# Mutating a nanobody against a probable oligoribonuclease

The target was a probable oligoribonuclease from the melanogaster group of fruit flies: MSTDIVWIDMDNSGSDPETDLILNFACFITDKDGNIKSVGPYFAINHPEEKFYKSGSFQMSVARELGVLDRCRNSSVKPEQAEDLMLNYLKNNVPRKACPIAGPFIHIDRVFIKKHMPSVDDYLNHDFVHLINFPNASLAMILFFNEKC

The starting binder was a nanobody (VHH): QVKLEESGGGSVQTGGSLRLTCAASGRTISNLVVGWFRQAPGKEREFVSGISFDGRNTGYADSVKGRFTISRDNAKNTVDLQMNSLKPEDTAIYYCAAGYIESPSYLEPFAAYWGQGTQVTVSS

The predicted pose of the binder on its target:
Amino acid sequence: MSTDIVWIDMDNSGSDPETDLILNFACFITDKDGNIKSVGPYFAINHPEEKFYKSGSFQMSVARELGVLDRCRNSSVKPEQAEDLMLNYLKNNVPRKACPIAGPFIHIDRVFIKKHMPSVDDYLNHDFVHLINFPNASLAMILFFNEKC
Amino acid sequence: QVKLEESGGGSVQTGGSLRLTCAASGRTISNLVVGWFRQAPGKEREFVSGISFDGRNTGYADSVKGRFTISRDNAKNTVDLQMNSLKPEDTAIYYCAAGYIESPSYLEPFAAYWGQGTQVTVSS
């Protein structure tokens, strides 16, 4: 088992992995103390327009207001390319099934990954870091995204 | 692990040409956005050019448009910057960067890999 942590965050079109989409993806890797070791993926996913039309969720309303949908529409990354991009990042930076995952909504995000990016799910460790038990890691995520965005 | 190495730098007179190459070792960069940045002494690092993974989206800083051309060869795992009509203000260390992103505009904050740099000097 590696001591490195894979940090994942995403925006989704809703809360139901069977019917909702992953809209964007952000990922980075830290050591056990929260020091950034690798800057990873940061992309929106270009879904067919009709898939956005089917969702009226609160998450979709927020995504529209924050410009996430426009970013999706302008993205060169298609859904199948998004899975490959993420898998290739992980393969280049962590051993298979070695690192736990973390993130602010990691339980929900993992279910979306399992449904929509099965090769990524298969590569990841099944364990996750509970943010309450690793407060330096929570701070690292906040600082990373504040610095980048 | 991906390592980026720049080559093709050197000295040239005003109006000359150079071709920079960013070569990746260890693993492919064929699915990454790649770009070039430069830093002159005492100045901030600035974007020069970038290219999407499929080569269809390219970007250039206004100061280099029409003079520089970015291209990629995924079979060779390289990205080239052809620099024509060079000026003294093009003198800088040139860096290659690559990221798991959708657009060259995100390279600076989200590049996963940076090269060590290669010097370009343009004399009068």
């Amino acid at each position: 088992m590696s001591t490195d942590i894979v940090w994942i965050d995403m925006d989704n079109s809703g809360s139901d992995p069977e019917t909702d989409l992953i809209l964007n993806f952000a990922c980075f890797i830290t050591d056990k103390d929260g020091n950034i070791k690798s800057v990873g993926p940061y992309f929106a996913i270009n879904h067919p327009e009709e898939k956005f039309y089917k969702s009226g969720s609160f998450q979709m309303s927020v995504a529209r207001e924050l410009g996430v949908l426009d970013r999706c529409r302008n993205s060169s990354v298609k859904p199948e390319q998004a899975e490959d991009l993420m898998l290739n990042y992980l393969k280049n930076n962590v051993p298979r099934k070695a690192c736990p995952i973390a993130g602010p909504f990691i339980h929900i995000d993992r279910v979306f990954i399992k449904k929509h990016m099965p090769s990524v799910d298969d590569y990841l460790n099944h364990d996750f870091v509970h943010l309450i038990n690793f407060p330096n890691a929570s701070l690292a995520m906040i600082l990373f995204f504040n610095e980048k965005c | 692990q991906v390592k980026l190495e720049e080559s093709g730098g050197g000295s040239v007179q005003t109006g000359g040409s150079l071709r920079l190459t960013c070569a990746a070792s260890g693993r492919t960069i064929s699915n990454l956005v790649v770009g070039w940045f430069r830093q002159a002494p005492g100045k901030e690092r600035e974007f020069v050019s970038g290219i999407s993974f499929d080569g269809r989206n390219t970007g250039y800083a206004d100061s280099v448009k029409g003079r520089f051309t970015i291209s990629r060869d995924n079979a060779k795992n390289t990205v080239d910057l052809q620099m024509n009509s060079l000026k003294p203000e093009d003198t800088a260390i040139y860096y290659c960067a690559a990221g798991y992103i959708e657009s060259p505009s995100y390279l600076e904050p989200f590049a996963a890999y940076w090269g060590q740099g290669t010097q370009v000097t343009v004399s009068s």

Residues are numbered sequentially along each chain, without an antibody numbering scheme. All structures and outcomes came from computation, and none was measured in an experiment.

## The site

The target presented a strand running from Ser38 to Ala44, helical residues including Arg71, Leu85, Asn88, Tyr89, Asn92, Asn93 and Lys148, and a loop around Ser76.

The nanobody engaged it mainly through its third binding loop, CDR3. Binder Tyr100 paired backbones with target Tyr42, while binder Glu102 formed a salt bridge with target Arg71. From CDR1, Arg27 and Asn31 reached target Asn92 and Leu85, respectively, and from CDR2, Phe53 met target Gln81.

Each candidate was made from, and compared with, the current lead, initially the starting design.

## p.Tyr100Phe

The mutation p.Tyr100Phe came out far behind in the prediction. Binder Tyr100 had nestled among target Pro41, Leu85, Asn88 and Tyr89 and hydrogen-bonded to Asn92. Phenylalanine lacks only the hydroxyl, yet the candidate could not be placed reliably on the target. This suggested that the pocket's polar rim needed a partner.

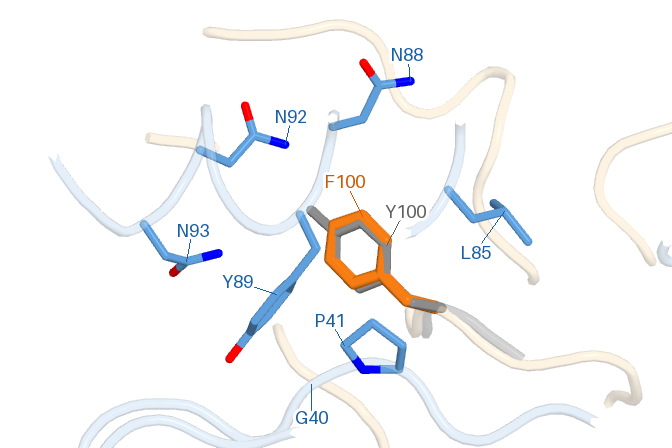
Binder p.Tyr100Phe near target Pro41, Leu85, Tyr89 and Asn92, with the old side chain gray, the new one orange and target residues blue. In every panel, a dashed line is a polar contact in that particular model; the discussion ignores those that don't recur across predictions.

## p.Tyr106Gly, p.Leu107Gln, p.Pro109Leu and p.Ala112Thr

Together, these CDR3 mutations gave a much poorer predicted binder, with no dependable binding position. In the current lead, Tyr106 lay against target Tyr42 and hydrogen-bonded to Arg71, and Pro109 met target Lys148. Binder Leu107 had no consistent contact, and Ala112 only grazed target Val39. Losing a ring and a rigid proline may have loosened the loop, but no single mutation could be blamed.

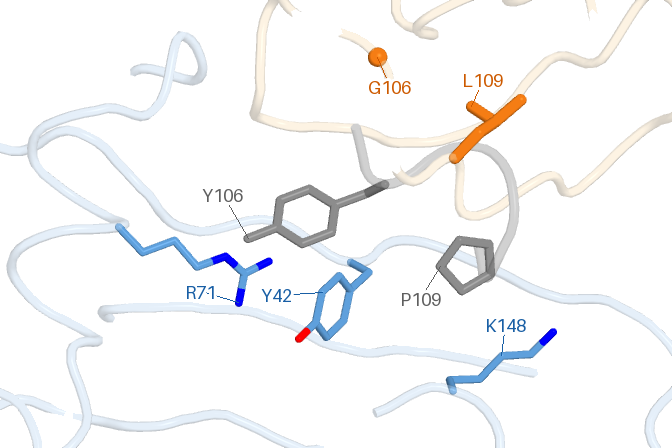
Binder p.Tyr106Gly and p.Pro109Leu, overlaid on the earlier pose, near target Tyr42, Arg71 and Lys148.

## p.Tyr100Asn

Predicted affinity was far lower with p.Tyr100Asn, and the binding position was again uncertain. Asparagine is polar but short, and probably could neither cover target Pro41, Leu85 and Tyr89 nor reach Asn92 as tyrosine had.

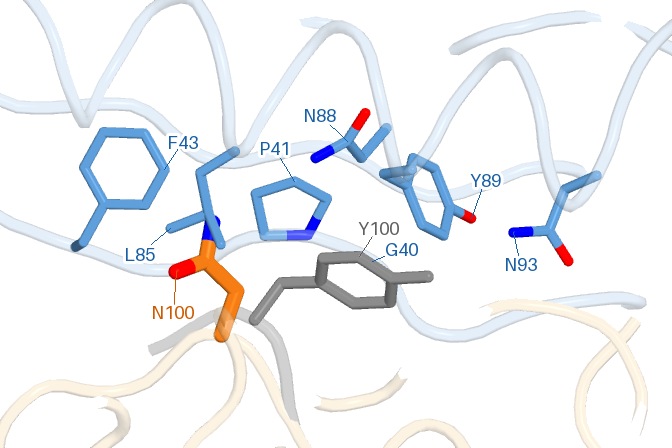
Binder p.Tyr100Asn, overlaid on the earlier pose, among target Pro41, Leu85, Asn88 and Tyr89.

## p.Ile101Val

The p.Ile101Val candidate was predicted to bind more tightly and became the current lead. Binder Ile101 had rested on target Tyr42, whereas valine, one carbon smaller, only brushed Tyr42, Phe43 and Val77. These contacts did not explain the gain, although a smaller branched residue may have let the loop settle more easily.

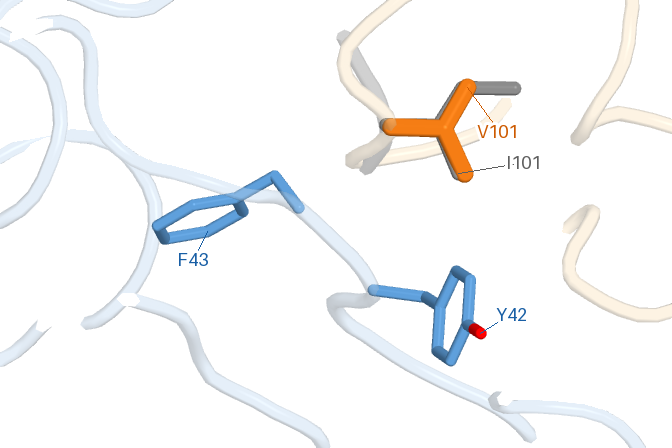
Binder p.Ile101Val beside target Tyr42 and Phe43.

## p.Asn31Ile

In CDR1, p.Asn31Ile was predicted to be harmless, with no clear benefit, and was not kept. Asparagine had touched target Leu85, and isoleucine touched Asn88 as well. This part of the helix apparently accepted either a polar or a nonpolar neighbor.

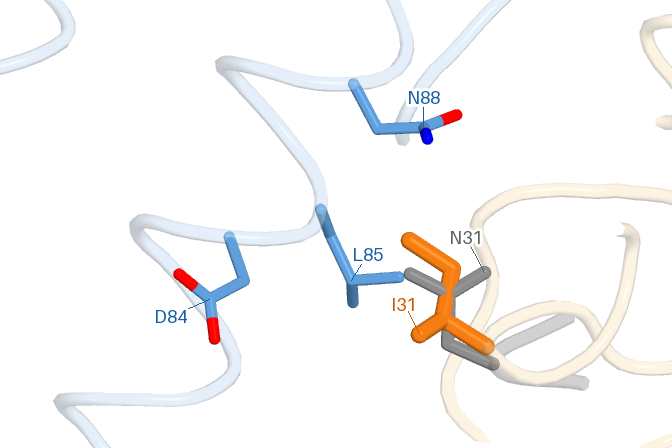
Binder p.Asn31Ile near target Asp84, Leu85 and Asn88.

## p.Leu32Lys

The mutation p.Leu32Lys was predicted to be very harmful. Binder Leu32 had made only glancing contact with target Leu85. The lysine hydrogen-bonded to target Asn88, and binder Tyr100 gained a bond to the same residue, so the new contacts did not account for the loss. Possibly a charge was costly to shield from water here, or leucine had supported the nanobody's own loops.

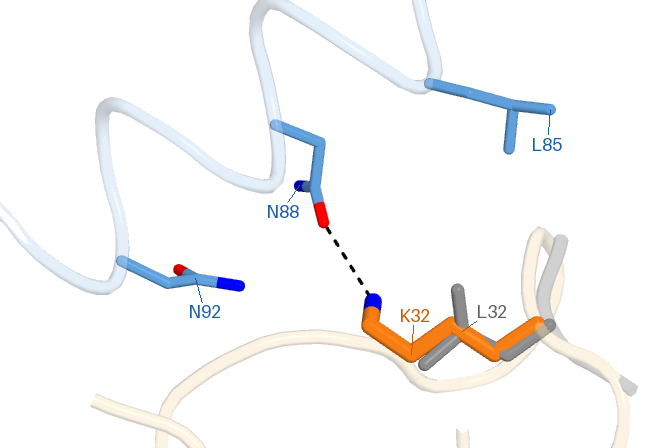
Binder p.Leu32Lys near target Leu85, Asn88 and Asn92.

## p.Phe53Arg

With p.Phe53Arg, the candidate came out behind in the prediction. In the current lead, the CDR2 phenylalanine leaned on target Ser76 and Gln81. Arginine replaced this contact with hydrogen bonding to the side chain and backbone of Ser76. Such bonds compete with water and may not have repaid the cost of immobilizing a long, flexible side chain.

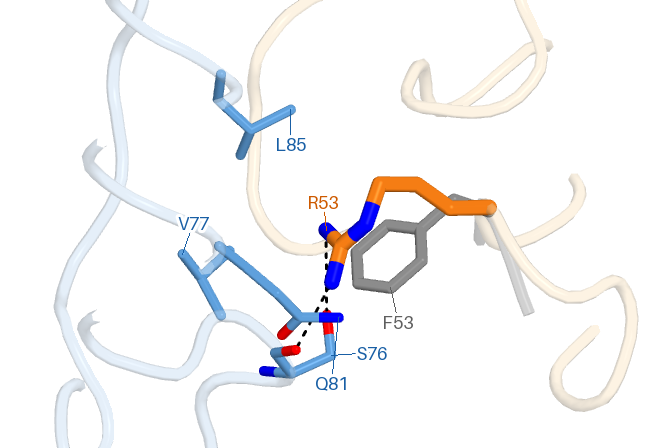
Binder p.Phe53Arg near target Ser76, Val77 and Gln81.

## p.Tyr113Phe

Predicted binding was much weaker after p.Tyr113Phe. In the current lead, binder Tyr113 hydrogen-bonded to target Asn93, which phenylalanine merely skimmed. As at position 100, the ring without its hydroxyl seemed a poor match for the asparagine-rich helix.

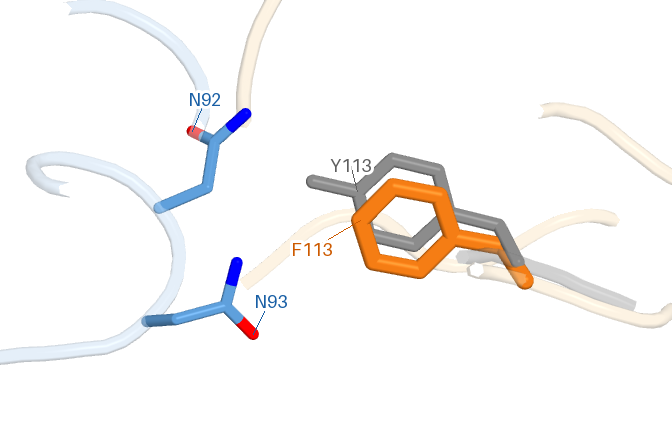
Binder p.Tyr113Phe beside target Asn92 and Asn93.

## p.Ala112Thr

Alone, p.Ala112Thr was predicted to be helpful, and it joined Val101 in the current lead. Alanine had scarcely reached target Val39. Threonine hydrogen-bonded to the Val39 backbone and fitted against Val39 and Tyr89. Its hydroxyl and methyl groups plausibly suited a spot where a polar strand backbone adjoined nonpolar surface. The earlier combination containing this mutation had given no sign of its value.

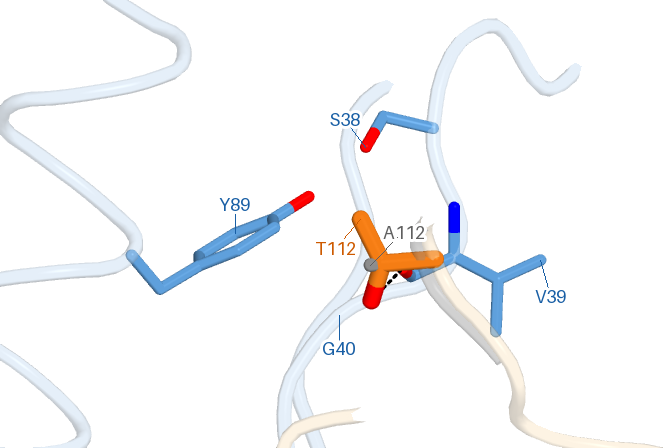
Binder p.Ala112Thr near target Ser38, Val39, Gly40 and Tyr89.

## p.Phe53Asn

Predicted affinity was essentially unchanged by p.Phe53Asn, so the current lead stayed. Asparagine gave up the ring's contacts with target Ser76 and Gln81 and made no lasting ones of its own, while binder Phe110 gained contact with target Lys148. The ring therefore appeared dispensable, and its loss alone was unlikely to explain the arginine result.

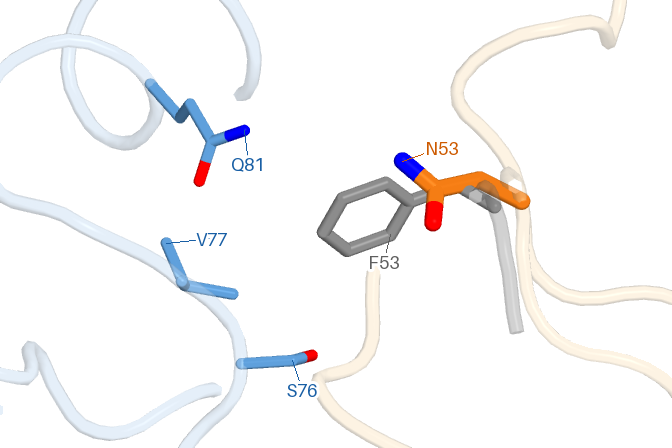
Binder p.Phe53Asn near target Ser76, Val77 and Gln81.

## p.Leu32Ile, p.Tyr100Pro, p.Tyr106Lys and p.Tyr113Met

This combination fell far behind in the prediction and yielded no trustworthy pose. Beyond the mild change at position 32, it removed the binder tyrosines that had hydrogen-bonded to target Asn92, Arg71 and Asn93. Proline also lacks a backbone amide hydrogen, which could have disrupted pairing with target Tyr42, and Lys106 might have repelled target Arg71. These effects could not be separated.

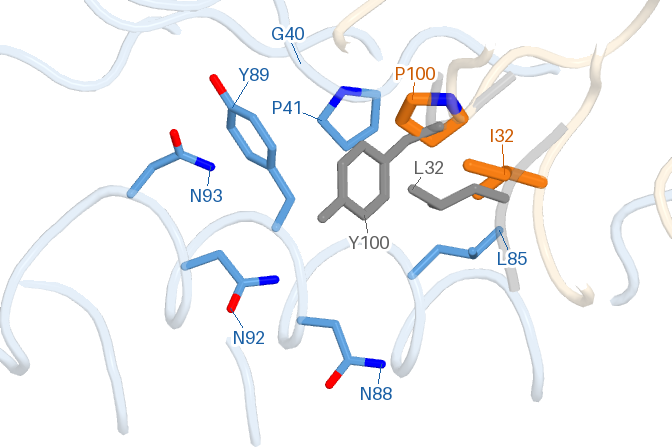
Binder p.Tyr100Pro and p.Leu32Ile near target Pro41, Leu85, Asn88, Tyr89 and Asn92.

## p.Tyr100Leu

The p.Tyr100Leu candidate was a far poorer predicted binder. Leucine kept the backbone pairing with target Tyr42 and the contacts with Pro41, Leu85 and Tyr89, but lost those with Asn88 and Asn92. Binder Tyr113 also lost its hydrogen bond to target Asn93. Filling the nonpolar part of the pocket was apparently insufficient.

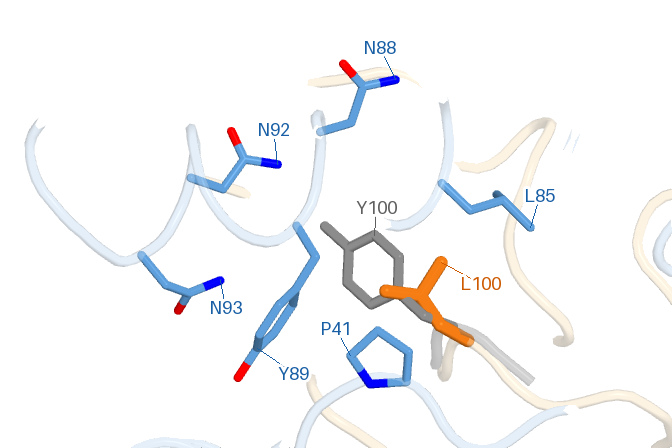
Binder p.Tyr100Leu among target Pro41, Leu85, Asn88, Tyr89 and Asn92.

## p.Phe53Gln, p.Tyr100Ile, p.Tyr106Asp and p.Tyr113Thr

With these mutations, predicted affinity was much lower, and no convincing complex emerged. Besides the ring facing target Ser76 and Gln81, the candidate lacked the tyrosines that had reached target Asn92, Arg71 and Asn93. Aspartate could in principle pair with Arg71, but any benefit was hidden. The result agreed with the sensitivity of positions 100 and 113 without isolating either.

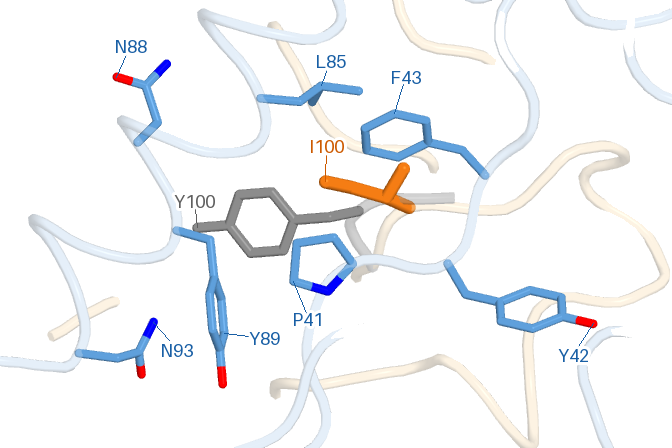
Binder p.Tyr100Ile, overlaid on the earlier pose, near target Pro41, Tyr42, Leu85 and Tyr89.

## p.Tyr100His

The mutation p.Tyr100His was predicted to be strongly harmful. Histidine preserved the pairing with target Tyr42 and contact with Pro41, Leu85 and Tyr89. However, it hydrogen-bonded to the Leu85 backbone instead of Asn92 and lost contact with Asn88. Elsewhere, binder Tyr113 gained a bond to target Asn92, and binder Phe110 met target Lys148. Even a polar ring thus seemed inadequate without tyrosine's reach.

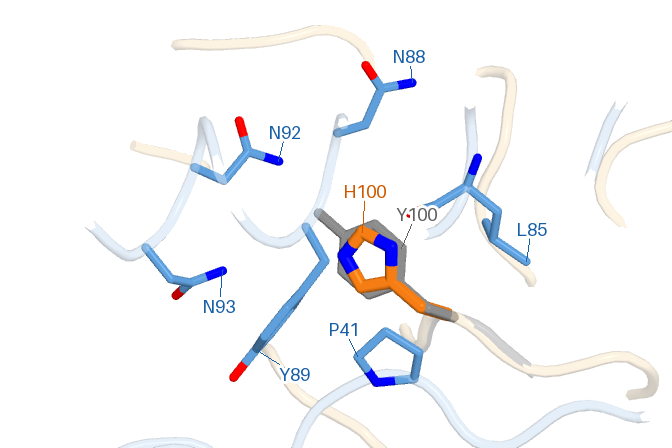
Binder p.Tyr100His among target Pro41, Leu85, Asn88, Tyr89 and Asn92.

## p.Arg27Val, p.Asn31Ile, p.Phe53Arg and p.Asn57Ser

This candidate came out ahead in the prediction and became the current lead. Binder Val27 gave up arginine's hydrogen bond to target Asn92 and only brushed Asn88 and Asn92. Binder Ile31 lay against target Asn88, where Asn31 had touched Leu85. Binder Arg53 hydrogen-bonded to target Ser76 and now Gln81 too, while position 57 stayed without regular contact.

In CDR3, Tyr100 switched its hydrogen bond from target Asn92 to Asn88, and Glu102 gained close contact with target Arg71. Individually, on an earlier lead, p.Asn31Ile had been neutral and p.Phe53Arg harmful in the prediction, so the gain could be credited only to the whole set in this background.

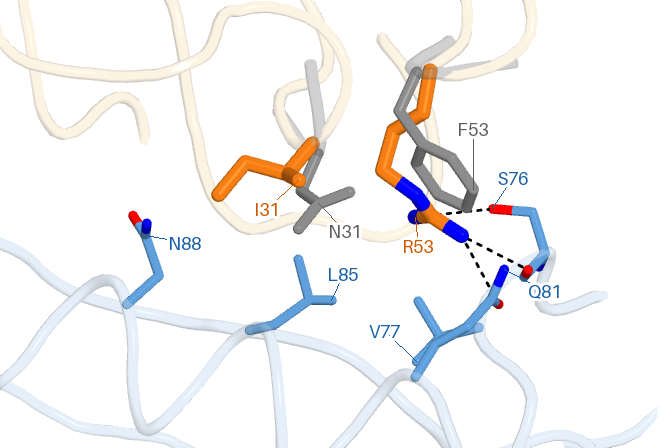
Binder p.Phe53Arg and p.Asn31Ile near target Ser76, Gln81, Leu85 and Asn88.

## p.Tyr113Arg

After p.Tyr113Arg, the nanobody was predicted to bind far more weakly. Arginine retained a hydrogen bond to target Asn93, and binder Tyr100 regained its bond to target Asn92, but binder Thr112 lost its snug fit against target Val39. Taken with the phenylalanine result, this suggested that position 113 needed both a polar tip and a ring, perhaps to support its neighbors.

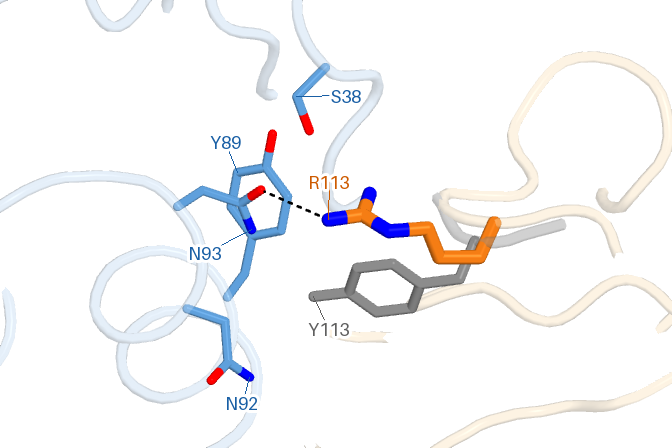
Binder p.Tyr113Arg near target Ser38, Tyr89, Asn92 and Asn93.

## The resulting design

The best design carried p.Arg27Val, p.Asn31Ile, p.Phe53Arg, p.Asn57Ser, p.Ile101Val and p.Ala112Thr. Its interface was modelled with confidence, and it was a far better predicted binder than the starting nanobody.

Its sequence was: QVKLEESGGGSVQTGGSLRLTCAASGVTISILVVGWFRQAPGKEREFVSGISRDGRSTGYADSVKGRFTISRDNAKNTVDLQMNSLKPEDTAIYYCAAGYVESPSYLEPFATYWGQGTQVTVSS

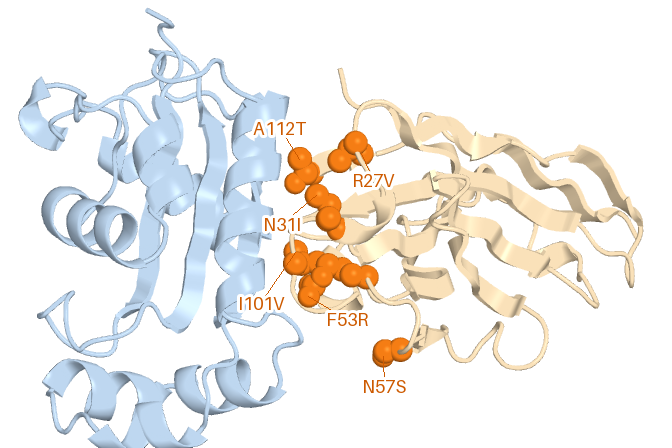
The final complex, with the target pale blue, the binder pale orange and side chains that differ from the start as orange spheres.

## What this target wants from a binder

The predictions favored a CDR3 that paired with the target strand at Tyr42 and placed tyrosines toward the neighboring helix. Binder Tyr100 covered target Pro41, Leu85 and Tyr89 while hydrogen-bonding to Asn88 or Asn92, and binder Tyr113 reached target Asn93. Small branched residues were preferred nearby, with valine at 101 and threonine at 112, the latter engaging target Val39.

Binder Glu102 and Tyr106 held target Arg71, while Pro109 and Phe110 met target Lys148. None was mutated alone, so the case for keeping these acidic, aromatic and rigid residues rested mainly on their modelled contacts. Positions 31 and 53 were more permissive, although arginine at 53 was favored only as part of a combination.

The predictions argued against replacing Tyr100 or Tyr113, introducing lysine at 32, or removing several CDR3 contacts at once. A new hydrogen bond was not, by itself, a reliable sign of higher predicted affinity.